Engineer: What is the target, and where does the binder sit?

Analyst: It is a protein from Enterobacteria phage T2, annotated as thioredoxin. The site spans a helix and neighbouring strands and loops. All structures and binding changes here are computed, with no measurement to confirm them.

Engineer: The target sequence is: MVAMISPPVNWDSVMVMVERRERASKNVPNCPECGTEQVQLVHWQTSNLRYKCRHCKHRFDREENDKA

The starting 93-residue minibinder, our first baseline, is: SSFGEGLGFSEEEIEEIEKIFDEMLEELKREGLPEYYDRLSNFKSWIISDLKDDDLDAEEKDSLVEPIKELGELSGHAKRIDRVIERYLKARS

Structure prediction before any mutation:
């Protein structure tokens, strides 16, 4: 006998979470020190995104809230 | 006493997170949602890669806690995820 009481996954909500990370990946800036495109997003928990250059190891921040 | 400081999430913790992702992917396959499957699969790869990445410092590893907890809540696996997170945070302290 199988008695399954599981609420269905809300896939739209899952995809909202996924989309936030996808968007951050599309707008990764070049390293301001050496200009390389080899930059990794390493902190995206707040509106202040943090990046690390894979080439020169420089860490830098960008504000996500720039509308103007 | 020995202590593996700076390593981040343990192999056991990462494996449990990966298993939850795989269960979600199997559900997406069963429901016939291939676009969502592809997007979640890419997201899984990103998260697992960061969990294993020795170049991230402790604060950067800690930043993964919130998205992983959100995954647990949204997937119906909150208890499993909370246990993993508790183990991670206890080992750091």
């Amino acid at each position: 006998m199988v008695a399954m009481i599981s609420p269905p996954v809300n896939w739209d909500s899952v995809m909202v979470m996924v989309e936030r990370r996808e968007r951050a990946s599309k707008n990764v800036p070049n390293c301001p020190e050496c200009g390389t495109e080899q930059v990794q997003l390493v902190h995206w928990q707040t509106s202040n995104l943090r990046y690390k250059c894979r080439h020169c190891k420089h860490r830098f921040d960008r504000e996500e809230n720039d509308k103007a | 006493s020995s202590f593996g400081e700076g390593l981040g999430f343990s192999e056991e913790e990462i494996e449990e997170i990966e298993k939850i992702f795989d269960e979600m992917l199997e559900e997406l396959k069963r429901e016939g949602l291939p676009e969502y499957y592809d997007r979640l699969s890419n997201f899984k790869s990103w998260i697992i890669s960061d969990l294993k990445d020795d170049d991230l410092d402790a604060e950067e590893k800690d930043s993964l806690v919130e998205p992983i907890k959100e995954l647990g809540e949204l997937s119906g696996h909150a208890k499993r995820i909370d246990r993993v997170i508790e183990r991670y945070l206890k080992a750091r302290s």

What happens with binder mutations Y36E, D50E, L56M and E70L together?

Analyst: Computed binding goes down. On helix 2, Tyr36 rests against target Trp11 and Met15 and hydrogen-bonds to Asp12; glutamate keeps only Met15. Binder Glu31 and Leu33 also lose Trp11. These losses may outweigh Glu50's new salt bridge to target Arg54, though no mutation is isolated.

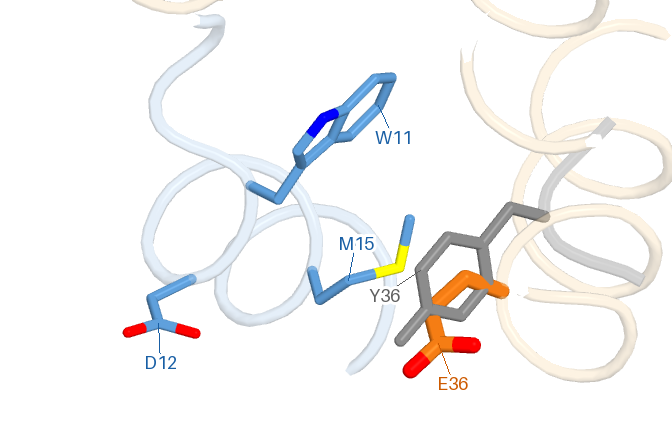
Y36E beside target Trp11, Asp12 and Met15, with the old side chain gray, the new one orange and target residues blue. Each close-up shows one of several predicted models, with close polar atoms joined by dashes; the text goes by what most predictions agree on, which may be fewer bonds.

Engineer: What about E66N, on helix 3?

Analyst: Computed binding holds steady. Glu66 lies against target Gln45, which the shorter asparagine only grazes, suggesting that this contact matters little.

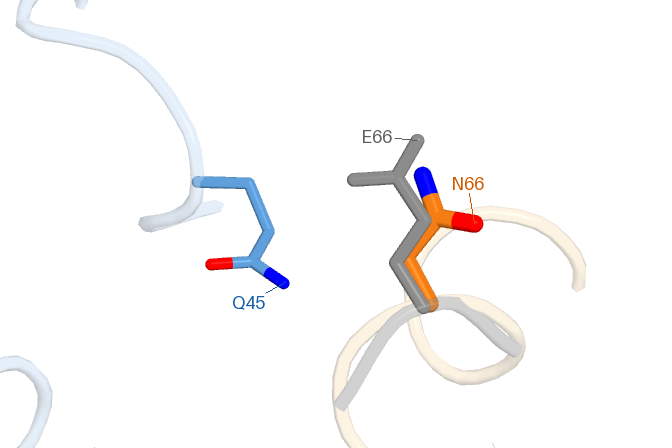
E66N near target Gln45.

Engineer: And D50T with S75E?

Analyst: This mutant is expected to be a weaker binder. Thr50, like the aspartate, hardly reaches target Gln40, while Glu75 gains packing on target Val9 and Trp11. Elsewhere, binder Met24 loses target Val14 and binder Asp53 loses its hydrogen bond to target Gln40, which may offset the gain.

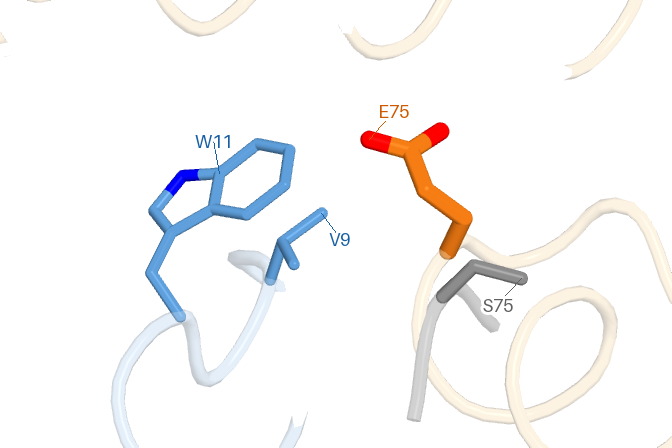
S75E with target Val9 and Trp11.

Engineer: How do M24T, E59K, P67D and L74A fare?

Analyst: Computed binding drops. Thr24 keeps target Trp11 but loses Val14, and Ala74 no longer reaches target Met17. Asp67 adds a hydrogen bond to target Trp44, while Lys59 makes little contact. Shorter side chains probably cover the target helix's nonpolar face less well, but the effects cannot be separated.

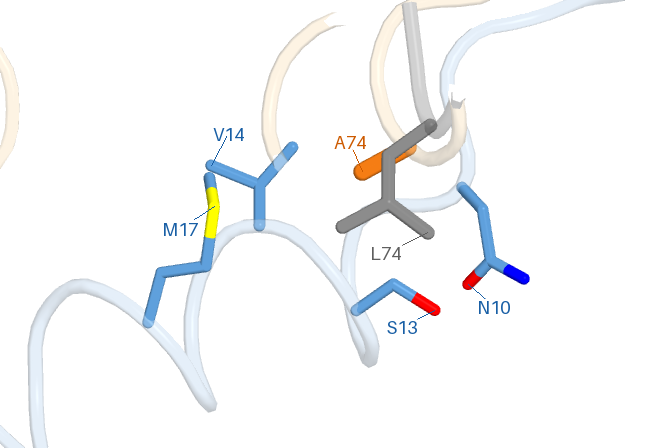
L74A with target Asn10, Ser13, Val14 and Met17.

Engineer: What does R39N do on helix 2?

Analyst: It sends computed binding sharply down. Arg39 lies across target Met15 and Glu22 and forms a salt bridge with the latter. Asparagine retains only a hydrogen bond to Glu22. This lone mutation suggests that arginine's reach and positive charge are valuable here.

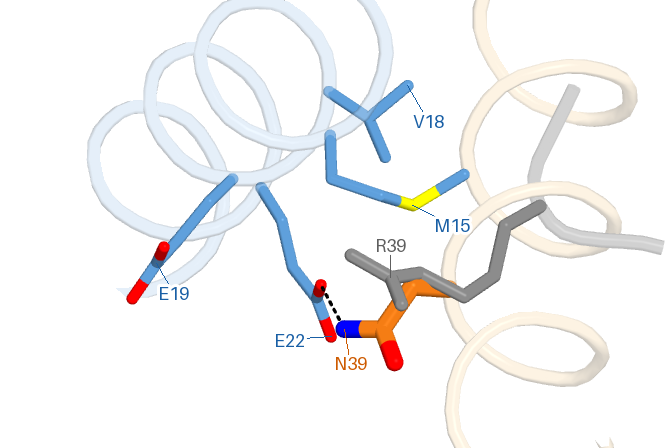
R39N with target Met15, Val18, Glu19 and Glu22.

Engineer: Back on helix 3, what about E66D?

Analyst: Computed binding is essentially unchanged. Aspartate gives up the contact with target Gln45 and finds no lasting replacement, so that contact again looks dispensable.

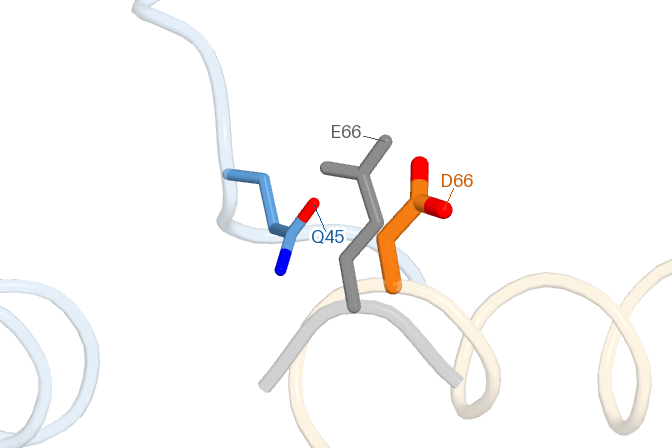
E66D near target Gln45.

Engineer: And E60P, near the start of that helix?

Analyst: The mutant is expected to bind about as well as the baseline. Proline gives up Glu60's packing on target Val42 and its salt bridge to target Arg59. Exposed salt bridges often contribute little because water competes for the charges, which may apply here.

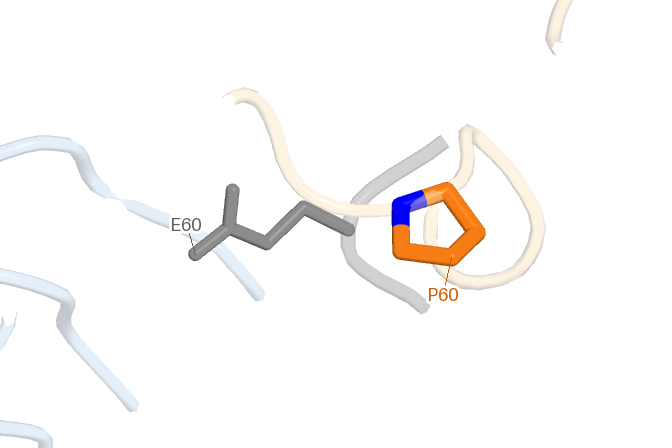
E60P, with the old binder overlaid on the new pose and no target residue close enough to draw.

Engineer: What comes of E27K with E66P?

Analyst: Computed binding stays level. On helix 1, Lys27 leans on target Trp11 as glutamate does, suggesting that the side chain's carbon stretch matters more than its charge. Pro66 merely brushes target Gln45.

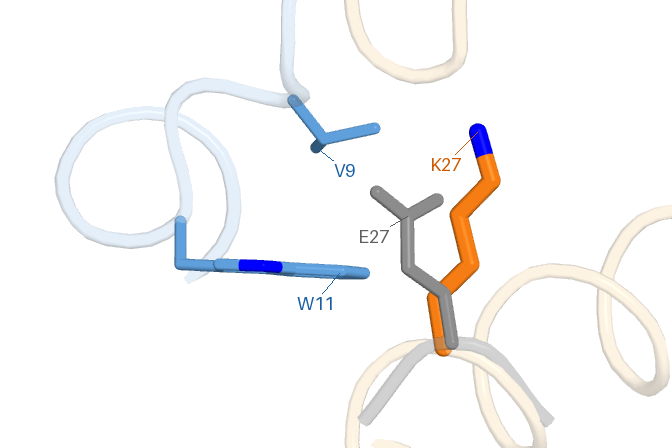
E27K with target Val9 and Trp11.

Engineer: How about E31A with R39D?

Analyst: This is expected to be a much weaker binder. Ala31 cannot make glutamate's hydrogen bond to target Trp11. Asp39 still touches target Met15, but puts a negative charge beside Glu22 in place of a salt bridge. Repulsion there fits the R39N result, although E31A may contribute.

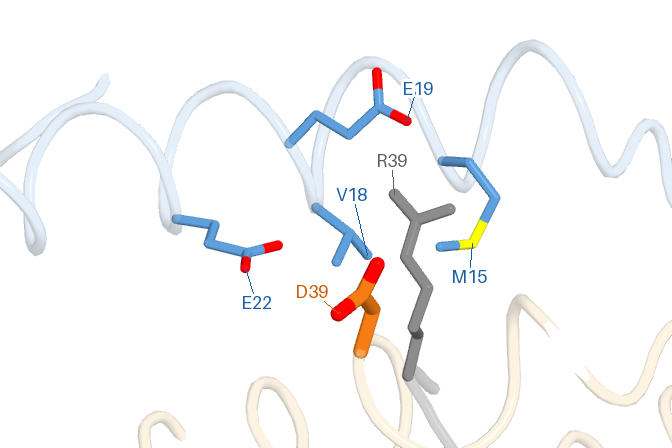
R39D with target Met15, Val18, Glu19 and Glu22.

Engineer: What about D57F, in the loop between helices 2 and 3?

Analyst: Computed binding goes up, and this mutant becomes the baseline. Asp57's salt bridge to target Arg59 gives way to phenylalanine packing on the same residue. An aromatic ring can lie against arginine and is easier to remove from water than a carboxylate, which may explain the gain.

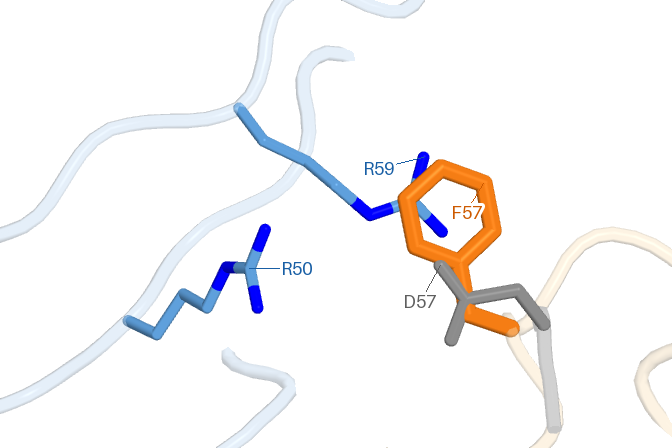
D57F with target Arg50 and Arg59.

Engineer: On that baseline, what do L56D, E60D, S63N and E70S do?

Analyst: They leave computed binding about where it is. Asp56 trades packing on target Val42 for a salt bridge to Lys52. Asp60 also pairs with target Lys52, keeping Arg59 but losing Arg50 and Val42. Asn63 loses a backbone hydrogen bond to target Gln45, while Ser70 gains a hydrogen bond to it. Gains and losses plausibly cancel.

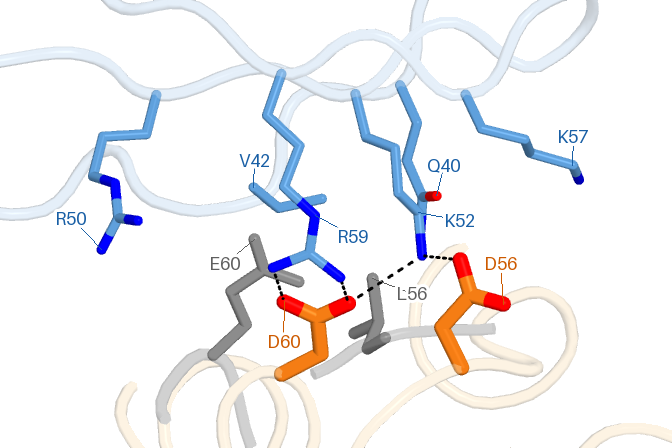
L56D and E60D with target Gln40, Val42, Arg50, Lys52, Lys57 and Arg59.

Engineer: And M24D, D53E, E60Q and S75T?

Analyst: The expected result is a weaker binder. Asp24 loses target Val14 and sets a charge against Trp11. Glu53 swaps target Gln40 and Lys52 for Arg54, Gln60 loses salt bridges to target Arg50 and Arg59, and Thr75 gains target Val9 and Trp11. Since position 60 tolerates proline, lost packing at 24 is a likelier cause, though unproven.

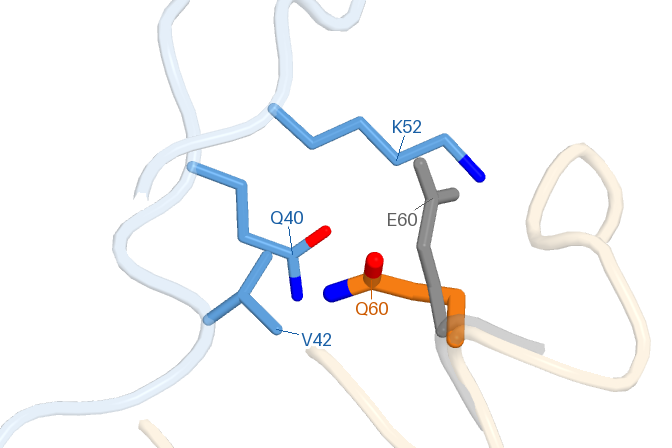
E60Q with target Gln40, Val42 and Lys52, the old binder overlaid on the new pose.

Engineer: What happens with D55N and L74R?

Analyst: Computed binding rises, so both are carried forward. In the loop, Asn55 replaces a salt bridge to target Lys57 with hydrogen bonds to Lys57 and Gln40, and rests against Arg54. Arg74 keeps leucine's packing on target Ser13 and Val14, extends to Val16 and Met17, and hydrogen-bonds to Ser13, despite the like charge of target Arg20 nearby. Either mutation could be responsible. Binder Phe57's contact with target Arg59 disappears.

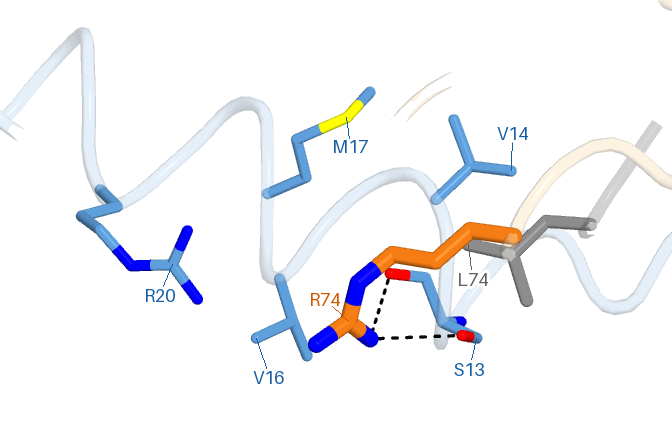
L74R with target Ser13, Val14, Val16, Met17 and Arg20.

Engineer: How does the combination L28F, Y36K, R39W and D50L do?

Analyst: Computed binding falls steeply. The pose shifts, and Phe28 and Lys36 lose target Trp11. Trp39 lies against the target's N-terminal stretch, Trp11 and Met15, with no salt bridge to Glu22. Leu50 exchanges a hydrogen bond to target Gln40 for packing on Arg21. Losing Arg39 again fits the pattern, but any of these mutations could contribute.

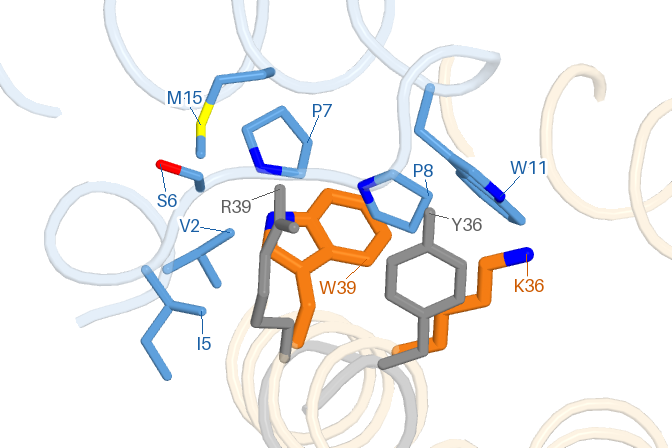
R39W and Y36K with target Ile5, Pro7, Pro8, Trp11 and Met15, the old binder overlaid on the new pose.

Engineer: What about Y36R, F43Y, W46D and S63L?

Analyst: This mutant is expected to be a stronger binder and becomes the baseline. Arg36 preserves packing on target Trp11 and Met15 and turns the Asp12 hydrogen bond into a salt bridge. Tyr43 keeps phenylalanine's contacts with target Met17, Val18 and Arg21. Asp46 loses tryptophan's contact with target Glu22 but forms a salt bridge with Arg21. Leu63 gives up a hydrogen bond to target Arg50 and covers Val42, His43 and Arg50. Matching charges while retaining packing probably helps, though the credit belongs to the group.

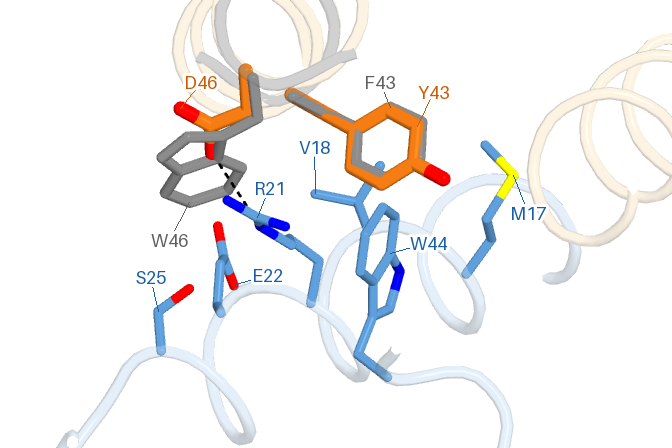
F43Y and W46D with target Met17, Val18, Arg21, Glu22, Ser25 and Trp44.

Engineer: And P67S, on helix 3?

Analyst: Computed binding declines. Pro67 nestles against target Trp44 and Gln45; serine keeps Trp44 and hydrogen-bonds to Gln45. However, binder Leu63 loses target Val42, and binder Glu66 loses target Gln45. Proline's rigid ring may hold this stretch in a shape that fits the target.

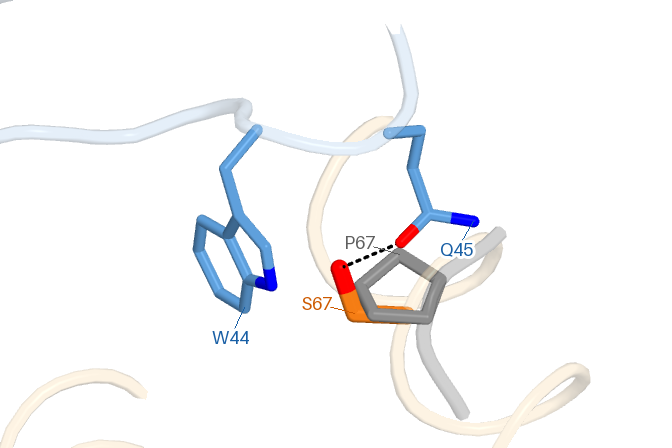
P67S with target Trp44 and Gln45.

Engineer: Which design is best overall?

Analyst: The one carrying Y36R, F43Y, W46D, D55N, D57F, S63L and L74R. It is expected to be a much stronger binder than the start, and its predicted interface is confident.

Its sequence is: SSFGEGLGFSEEEIEEIEKIFDEMLEELKREGLPERYDRLSNYKSDIISDLKDDNLFAEEKDLLVEPIKELGERSGHAKRIDRVIERYLKARS

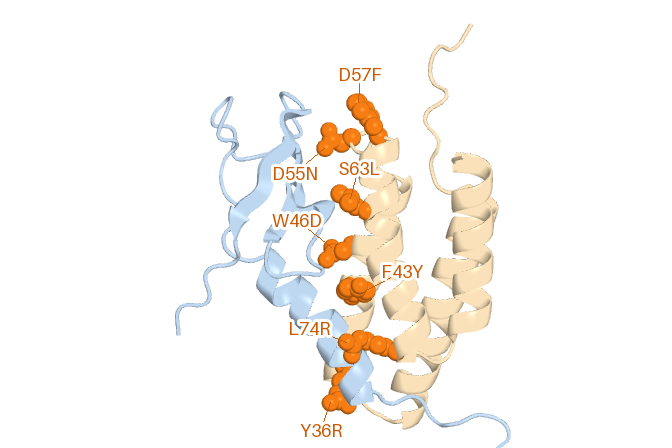
The whole final complex, with the target pale blue, the binder pale orange and side chains that differ from the start as orange spheres.

Engineer: So what does this target want from a binder?

Analyst: The predictions favor covering the target helix's nonpolar face, Trp11, Val14, Met15, Met17 and Val18, with binder Met24, Leu28, an aromatic at 43 and long side chains at 36 and 74. Complementary charges border it: binder Arg39 with target Glu22, the best-supported pairing, binder Arg36 with target Asp12, and binder Asp46 with target Arg21.

Along the target's strands and loops, they favor Pro67 against target Trp44 and phenylalanine at 57, although its contact does not persist. Binder Leu63 and hydrogen-bonding Asn55 also fit, but are supported only in combinations. Positions 27, 60 and 66 tolerate change.

The predictions argue against replacing Arg39 or Pro67 and, less firmly, against shortening the side chains at 24 and 74 or losing Trp11 contact at 36. An added hydrogen bond or salt bridge is no guarantee of stronger predicted binding when packing is lost.